Substitutions in an antibody Fv against a YbaB/EbfC protein

The target was the Microbacterium YbaB/EbfC DNA-binding family protein: MMGEQATLLERMQLLQEQGVALQEQLRASRREVEREISAYVGTEAVQVTVSLTETGFPAELEIHGPAKDRSAAEYTAAVNTAFLVTQATGAALPIEASRAIIAAVTSGEEPPSLTISDDFGQLAVTASFGSVRSVHLEDQWVRSCSDRVLAEEILRVAQQAAKASDTFHRFE

The starting Fv, with its heavy (H:) and light (L:) chains each numbered sequentially, was: VH: QVQLQESGPGLVKPSETLSLTCTVSGYLKLPFPEDNWIRQPFGKGLEWMGYIDNSGSTNFNPSLKNRVTISRDTSKNQFSLKLSSVTAADTAVYYCARAKNSFTMDYWGQGTTVTVSS VL: DIQMTQSPSSLSASVGDRVTITCRASQDSPVLVNWYQQKPGKAPKLLIYYNDNLASGVPSRFSGSGSGTDYTFTISSLQPEDIATYFCQQLYRYSATFGGGTKLEIK

Predicted starting complex, target first:
């Protein structure tokens, strides 16, 4: 419980404590991502690479085969892992975005996100704060398209979602 | 072709609960649909009432949040609105809408007029 | 409270004119804005989403722009069928707020 007359120093100390907790959550998330990546390395699965701009937006996406079974599950896992790993090792959030995330975490709320689908319901991308959170792929589409077409369309929708989610203003 | 249709009583007595159902028909491959209710008093603007997302999570207009419930029945391709403790101020055309992207109301029902009168 | 101030509330223009409608967000930060057209007796129709994206099947004479607190909807060359009320919709977190609407008439 914060009193009505909490000093600036007390408020700064609270923010520092919240920052340490957030850093620990990020480390735990990175360790979980590293374990998930290790689980995929030994499976002859389709490989996806993602690059980001200097500001953390999706720039390129490539899909390299051969695929194990060419299912939506295989491709979705590969794409989501690529975004997760690349974004976890890339951009630092601005201090105001960090404060908003800390407030959301302490209140138990997830950060706001947006989902964009293509015109045919074949793929959807959810993004938050300019970062891709997840990609969903429809199974028939994955099985019927070339890897090049999949990569181009996934990137296009990811760029739309990332742009919109960065403009979708963050809590202060 | 996707179609949305509102159904429910057109007349509701004050203090009772307004209950409407939106039926979604036709083929639509959206993996993460967001379903919304919007109302419009005669001759006035649009008021967003709330949504239910793909996971079943809801959010409501703060001005209405203590009176609004939105639910989904995926087995019937339906979602529903309940508005409790209605007054004459709740007389409006009620629209259901499905968003293709978050909050982009791409698909609308035709609207149904609900009158709150004794 | 989060509000969208839409202006003007009504407007008359001639066929071929450039028409501009503005919405201002109450908070001092960027938001996402959608634009809808509502013809009498009909449900609204999405025209522009996320500030500047044209919805599928919408004529290119419709456009949106904006940044910060000010968002603008433009019809580049007004057509007779554009008689309608136009609404902006602000998106902020998990909620949406419609502006008050602009009734457009053609002279």

All structures and effects on binding described here came from computed models of the complex, not from measurements.

1. The first variant applied H:Asn101→Val/L:Tyr92→Lys to the starting baseline. In CDR-H3, H:Asn101 lay against target Ile116 and hydrogen-bonded to the Ser117 backbone, while L:Tyr92 in CDR-L3 grazed target Phe168 and Glu172. Predicted affinity was far lower. No reliable complex emerged. Valine's side chain cannot form that hydrogen bond, a plausible cause, although the lysine may have contributed.

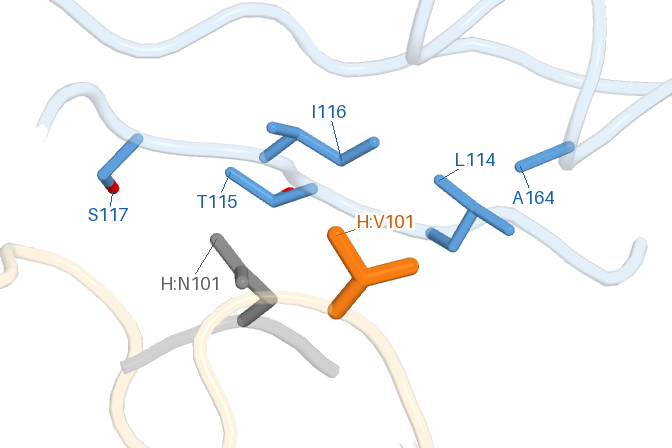
H:Asn101→Val is shown with the old side chain gray, the new one orange, and target Leu114, Thr115, Ile116, Ser117 and Ala164 blue. These views use one predicted model apiece and draw its polar contacts as dashes; the text goes by what most predictions agree on, which may be fewer bonds.

2. H:Asn101→Glu/L:Arg93→His changed the same asparagine and a CDR-L3 arginine that rested on target Phe171. The pair was computed to be strongly unfavorable. The binding geometry became uncertain. Glutamate lacks asparagine's amide donor and adds charge, which may suit this site poorly, but its effect was not isolated.

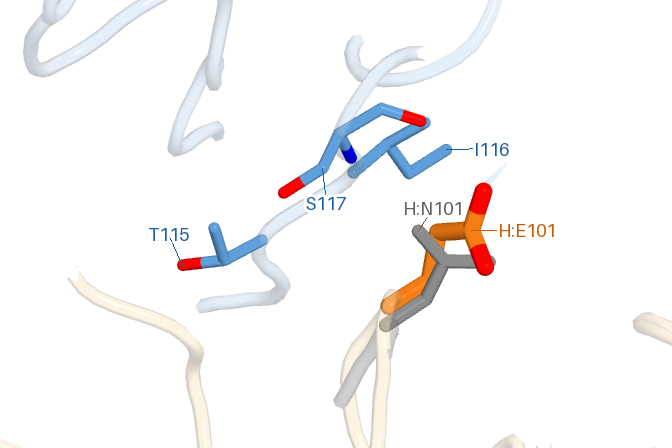
H:Asn101→Glu is shown with target Thr115, Ile116 and Ser117.

3. Next came H:Ser102→Met/L:Ser29→His. H:Ser102 in CDR-H3 touched target Leu114 and hydrogen-bonded to the Thr115 backbone through both its backbone and its hydroxyl, while L:Ser29 in CDR-L1 brushed target Glu172. The result was a large predicted loss. The Fv could not be placed with confidence, perhaps because methionine is longer and has no hydroxyl, though the histidine could also be responsible.

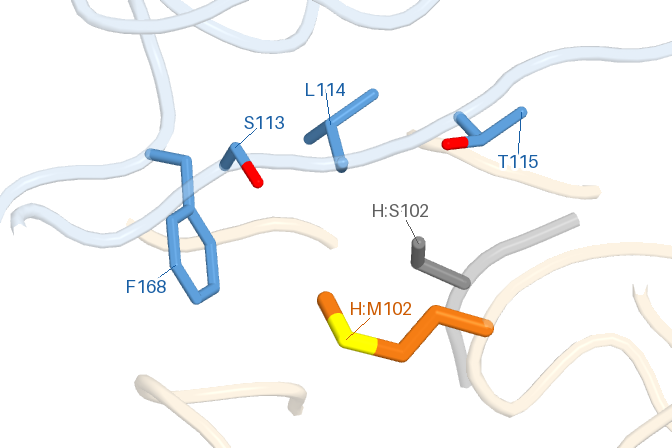
H:Ser102→Met appears beside target Ser113, Leu114, Thr115 and Phe168.

4. L:Leu32→Val/L:Arg93→Met replaced a CDR-L1 leucine that lay against the target's helical Ala164, Thr167 and Phe168, along with the arginine on target Phe171. Predicted affinity was lower. Valine kept only Ala164, methionine met target Ala100 and Phe168, and H:Pro31 shifted from target His136 to Gly121. Reduced coverage of the helix may explain part of the loss.

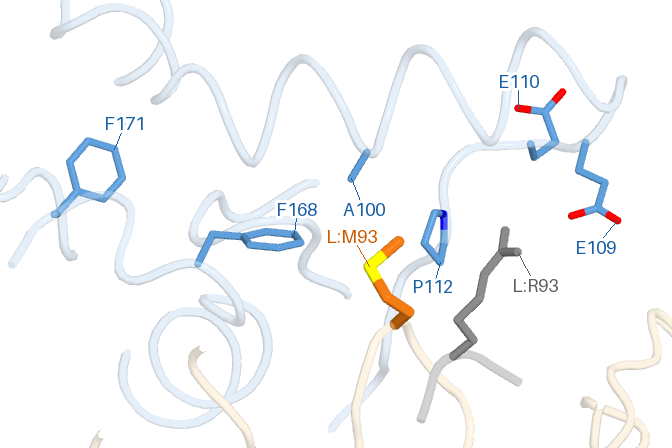
L:Arg93→Met is shown among target Ala100, Glu109, Glu110, Pro112, Phe168 and Phe171.

5. L:Asp52→Arg reversed the charge of a CDR-L2 residue that formed a salt bridge with target Lys163. This was predicted to be harmful. Arginine found no lasting partner, and H:Phe32 lost contact with target Ala124 and His136. Like charges probably repelled, and the looser heavy-chain packing may have added to the cost.

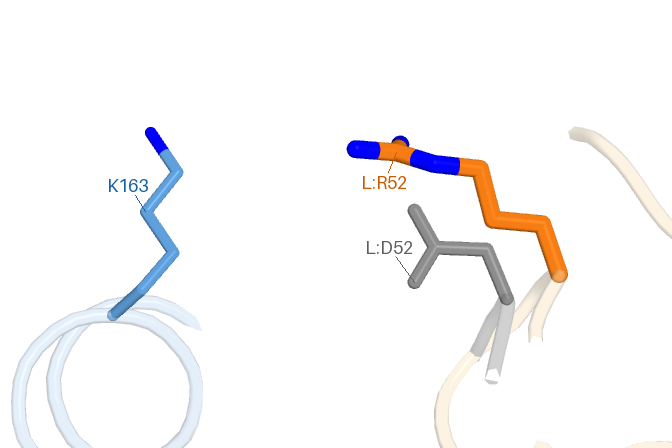
L:Asp52→Arg is shown with target Lys163.

6. H:Pro31→Tyr/H:Lys100→Thr altered a CDR-H1 proline resting on target His136 and a CDR-H3 lysine salt-bridged to target Asp119. A large predicted loss followed. The model gave no dependable arrangement of the complex. Removing the charge pair or replacing the compact, rigid proline could each account for this.

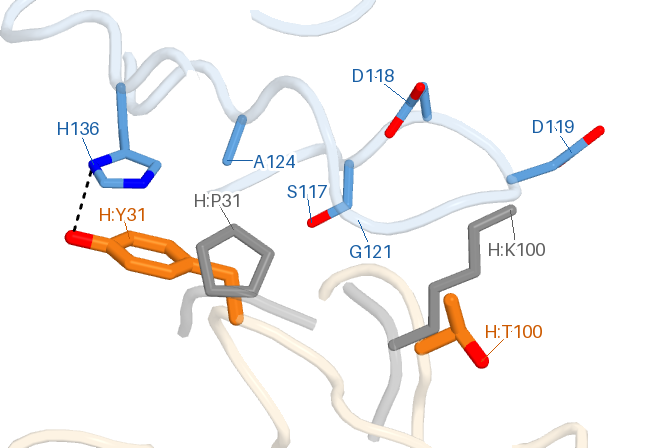
H:Pro31→Tyr/H:Lys100→Thr appears with target Ser117, Asp118, Asp119, Gly121, Ala124 and His136.

7. H:Ser102→Thr added a methyl group to the serine that touched target Leu114 and bonded to the Thr115 backbone. It was computed to be favorable and became the baseline. Threonine preserved those interactions and also reached target Phe168, while L:Asn53 gained a hydrogen bond to target Gln160. The methyl probably improved hydrophobic packing without sacrificing the hydroxyl.

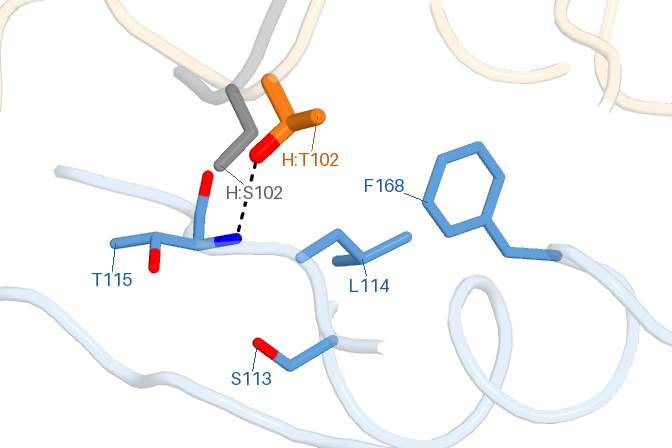
H:Ser102→Thr is shown beside target Ser113, Leu114, Thr115 and Phe168.

8. L:Tyr50→Ser removed a CDR-L2 ring that sat against target Ile116 and Ala164. Predicted affinity fell sharply. No trustworthy binding mode remained. The ring had spanned a target strand and helix, and serine was presumably too small to do so.

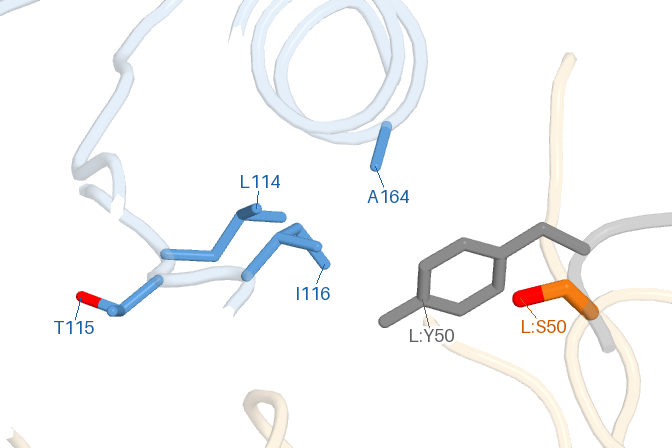
L:Tyr50→Ser is shown with target Leu114, Thr115, Ile116 and Ala164.

9. H:Lys100→His replaced the lysine that contacted target Ser117 and paired with Asp119. It was predicted to be very harmful. Histidine touched both residues and hydrogen-bonded to the target Asp118 backbone, but made no salt bridge. The links from L:Asp52 to target Lys163 and from L:Asn53 to target Gln160 also disappeared. A shorter, mostly neutral side chain apparently could not stand in for lysine beside these acidic residues.

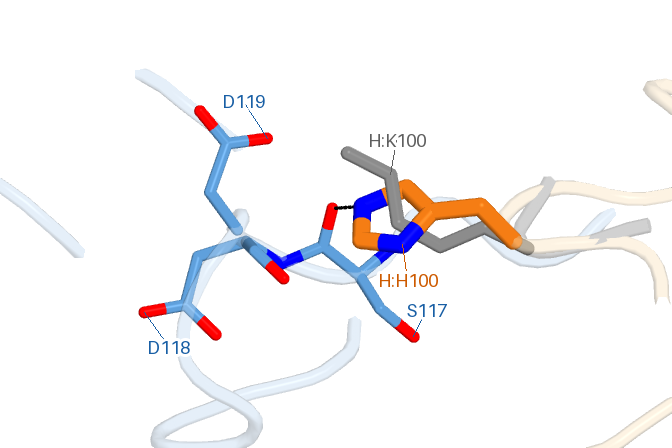
H:Lys100→His appears with target Ser117, Asp118 and Asp119.

10. H:Thr102→Tyr/H:Phe103→Ala changed two CDR-H3 neighbors. Both touched target Phe168, and the threonine also engaged Leu114 and the Thr115 backbone. The variant was computed to be highly unfavorable. Its placement on the target was unresolved. Tyrosine may have crowded the backbone pairing, alanine may have left a cavity, or both.

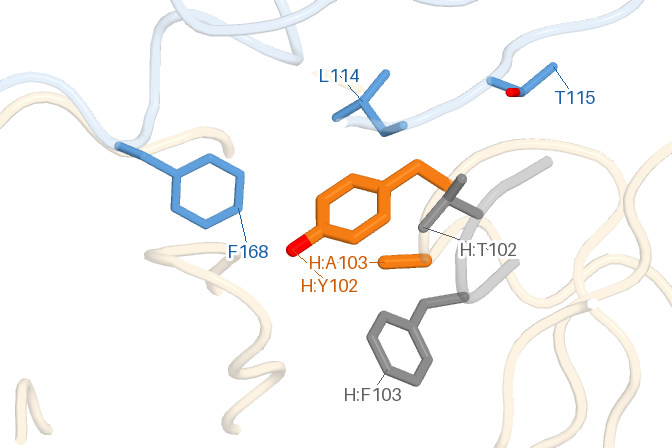
H:Thr102→Tyr/H:Phe103→Ala is shown with target Leu114, Thr115 and Phe168.

11. H:Phe32→Trp/L:Leu91→Phe enlarged two hydrophobic residues. H:Phe32 in CDR-H1 lay on target Thr115, Ala124 and His136, whereas L:Leu91 in CDR-L3 by now only skimmed target Phe168. Predicted affinity was higher, and both substitutions entered the baseline. Tryptophan kept the same partners, L:Phe91 had no persistent target contact, and the light-chain links to target Lys163 and Gln160 were lost. The broader indole may have covered the strands better, but the contacts do not explain the gain or assign it to either substitution.

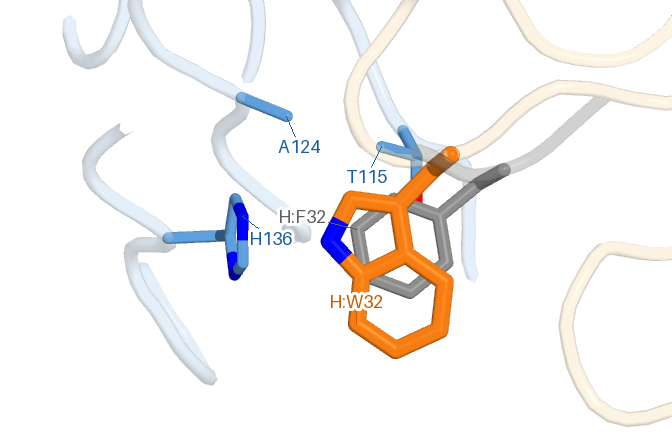
H:Phe32→Trp appears beside target Thr115, Ala124 and His136.

12. L:Tyr50→Trp enlarged the aromatic side chain on target Ile116 and Ala164. The predicted loss was large. Tryptophan retained both partners and added target Leu114 and Thr115, and H:Lys100 gained packing against target Asp119, so the contacts alone do not explain the result. Since serine also fared badly, the site may need a side chain close to tyrosine in size and shape.

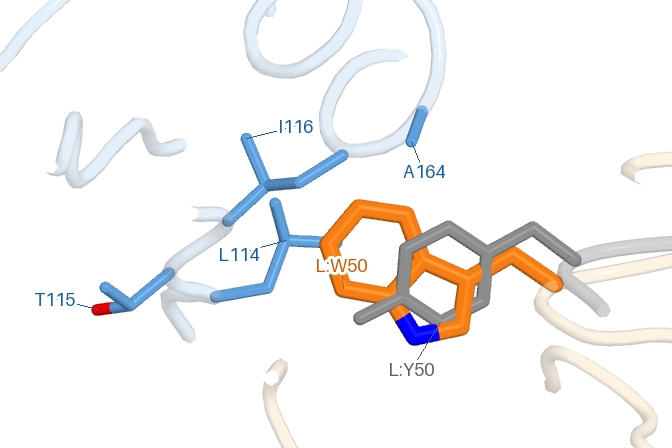
L:Tyr50→Trp is shown with target Leu114, Thr115, Ile116 and Ala164.

13. L:Asp28→Glu lengthened a CDR-L1 residue that scarcely reached target Phe171. Predicted affinity was essentially unchanged, and the baseline was kept. Glutamate settled against Phe171, suggesting that this added contact was worth little.

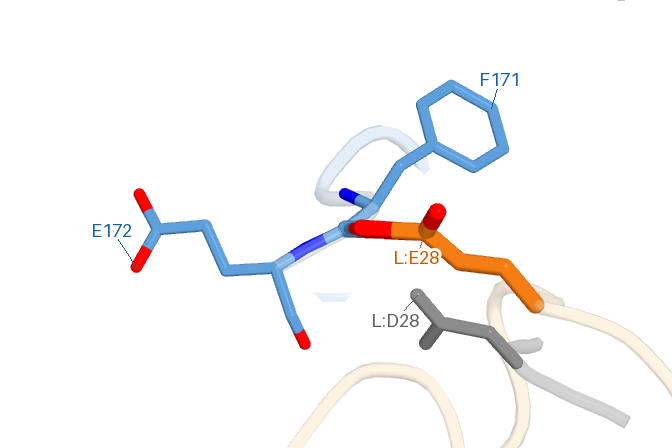
L:Asp28→Glu appears with target Phe171 and Glu172.

14. H:Asn54→Tyr/L:Tyr94→Asn changed a CDR-H2 asparagine with no stable target contact and a CDR-L3 tyrosine that now only grazed target Glu110. The pair was predicted to be helpful and became the baseline. H:Tyr54 packed against target His136 and hydrogen-bonded to it, L:Asn94 had no consistent target partner, and H:Trp32 gained target Gln122, Leu137 and Glu138. A fuller fit around His136 is a likely reason, although neither substitution was tested alone.

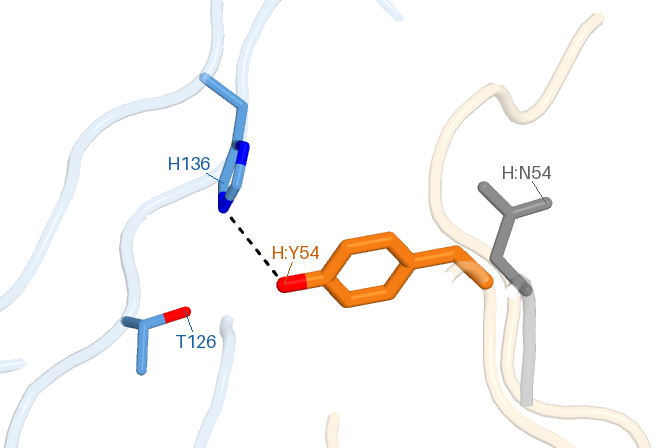
H:Asn54→Tyr is shown with target Thr126 and His136.

The best design overall carried H:Phe32→Trp/H:Asn54→Tyr/H:Ser102→Thr/L:Leu91→Phe/L:Tyr94→Asn, and its predicted affinity was far higher than that of the start. Its sequence was: VH: QVQLQESGPGLVKPSETLSLTCTVSGYLKLPWPEDNWIRQPFGKGLEWMGYIDYSGSTNFNPSLKNRVTISRDTSKNQFSLKLSSVTAADTAVYYCARAKNTFTMDYWGQGTTVTVSS VL: DIQMTQSPSSLSASVGDRVTITCRASQDSPVLVNWYQQKPGKAPKLLIYYNDNLASGVPSRFSGSGSGTDYTFTISSLQPEDIATYFCQQFYRNSATFGGGTKLEIK

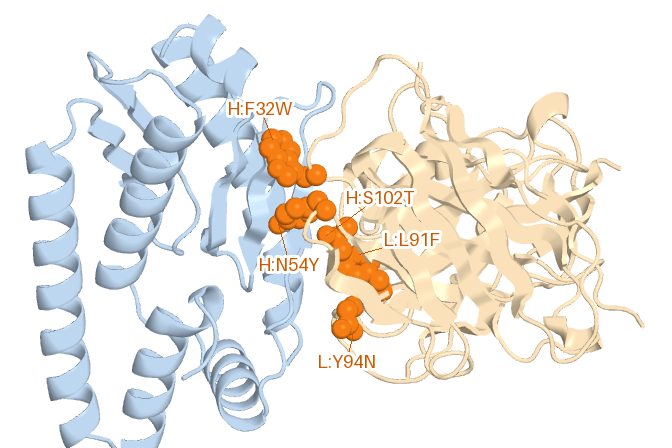
The final complex is shown with the target pale blue, the binder pale orange, and side chains that differ from the start as orange spheres.

The predictions favored a binder whose CDR-H3 followed the target strand from Leu114 to Ser117. That meant a small hydroxyl side chain at H:102, with threonine preferred over serine, an amide at H:101 for the target Ser117 backbone, and lysine at H:100 for target Asp119. Aromatic residues flanked this core: L:Tyr50 spanned target Ile116 and Ala164, while H:Trp32 and H:Tyr54, each introduced alongside a light-chain substitution, met target His136. L:Pro30 and L:Leu32 supplied nonpolar packing on the helix around target Thr167.

The predictions disfavored serine or tryptophan at L:50, histidine at H:100, and arginine at L:52, even though the salt bridge at L:52 was dispensable. Paired substitutions also argued, less firmly, against replacing H:Asn101, placing a bulky residue at H:102 or shortening L:Leu32. Extra contacts alone did not ensure a predicted gain, and shape and charge appeared to matter more.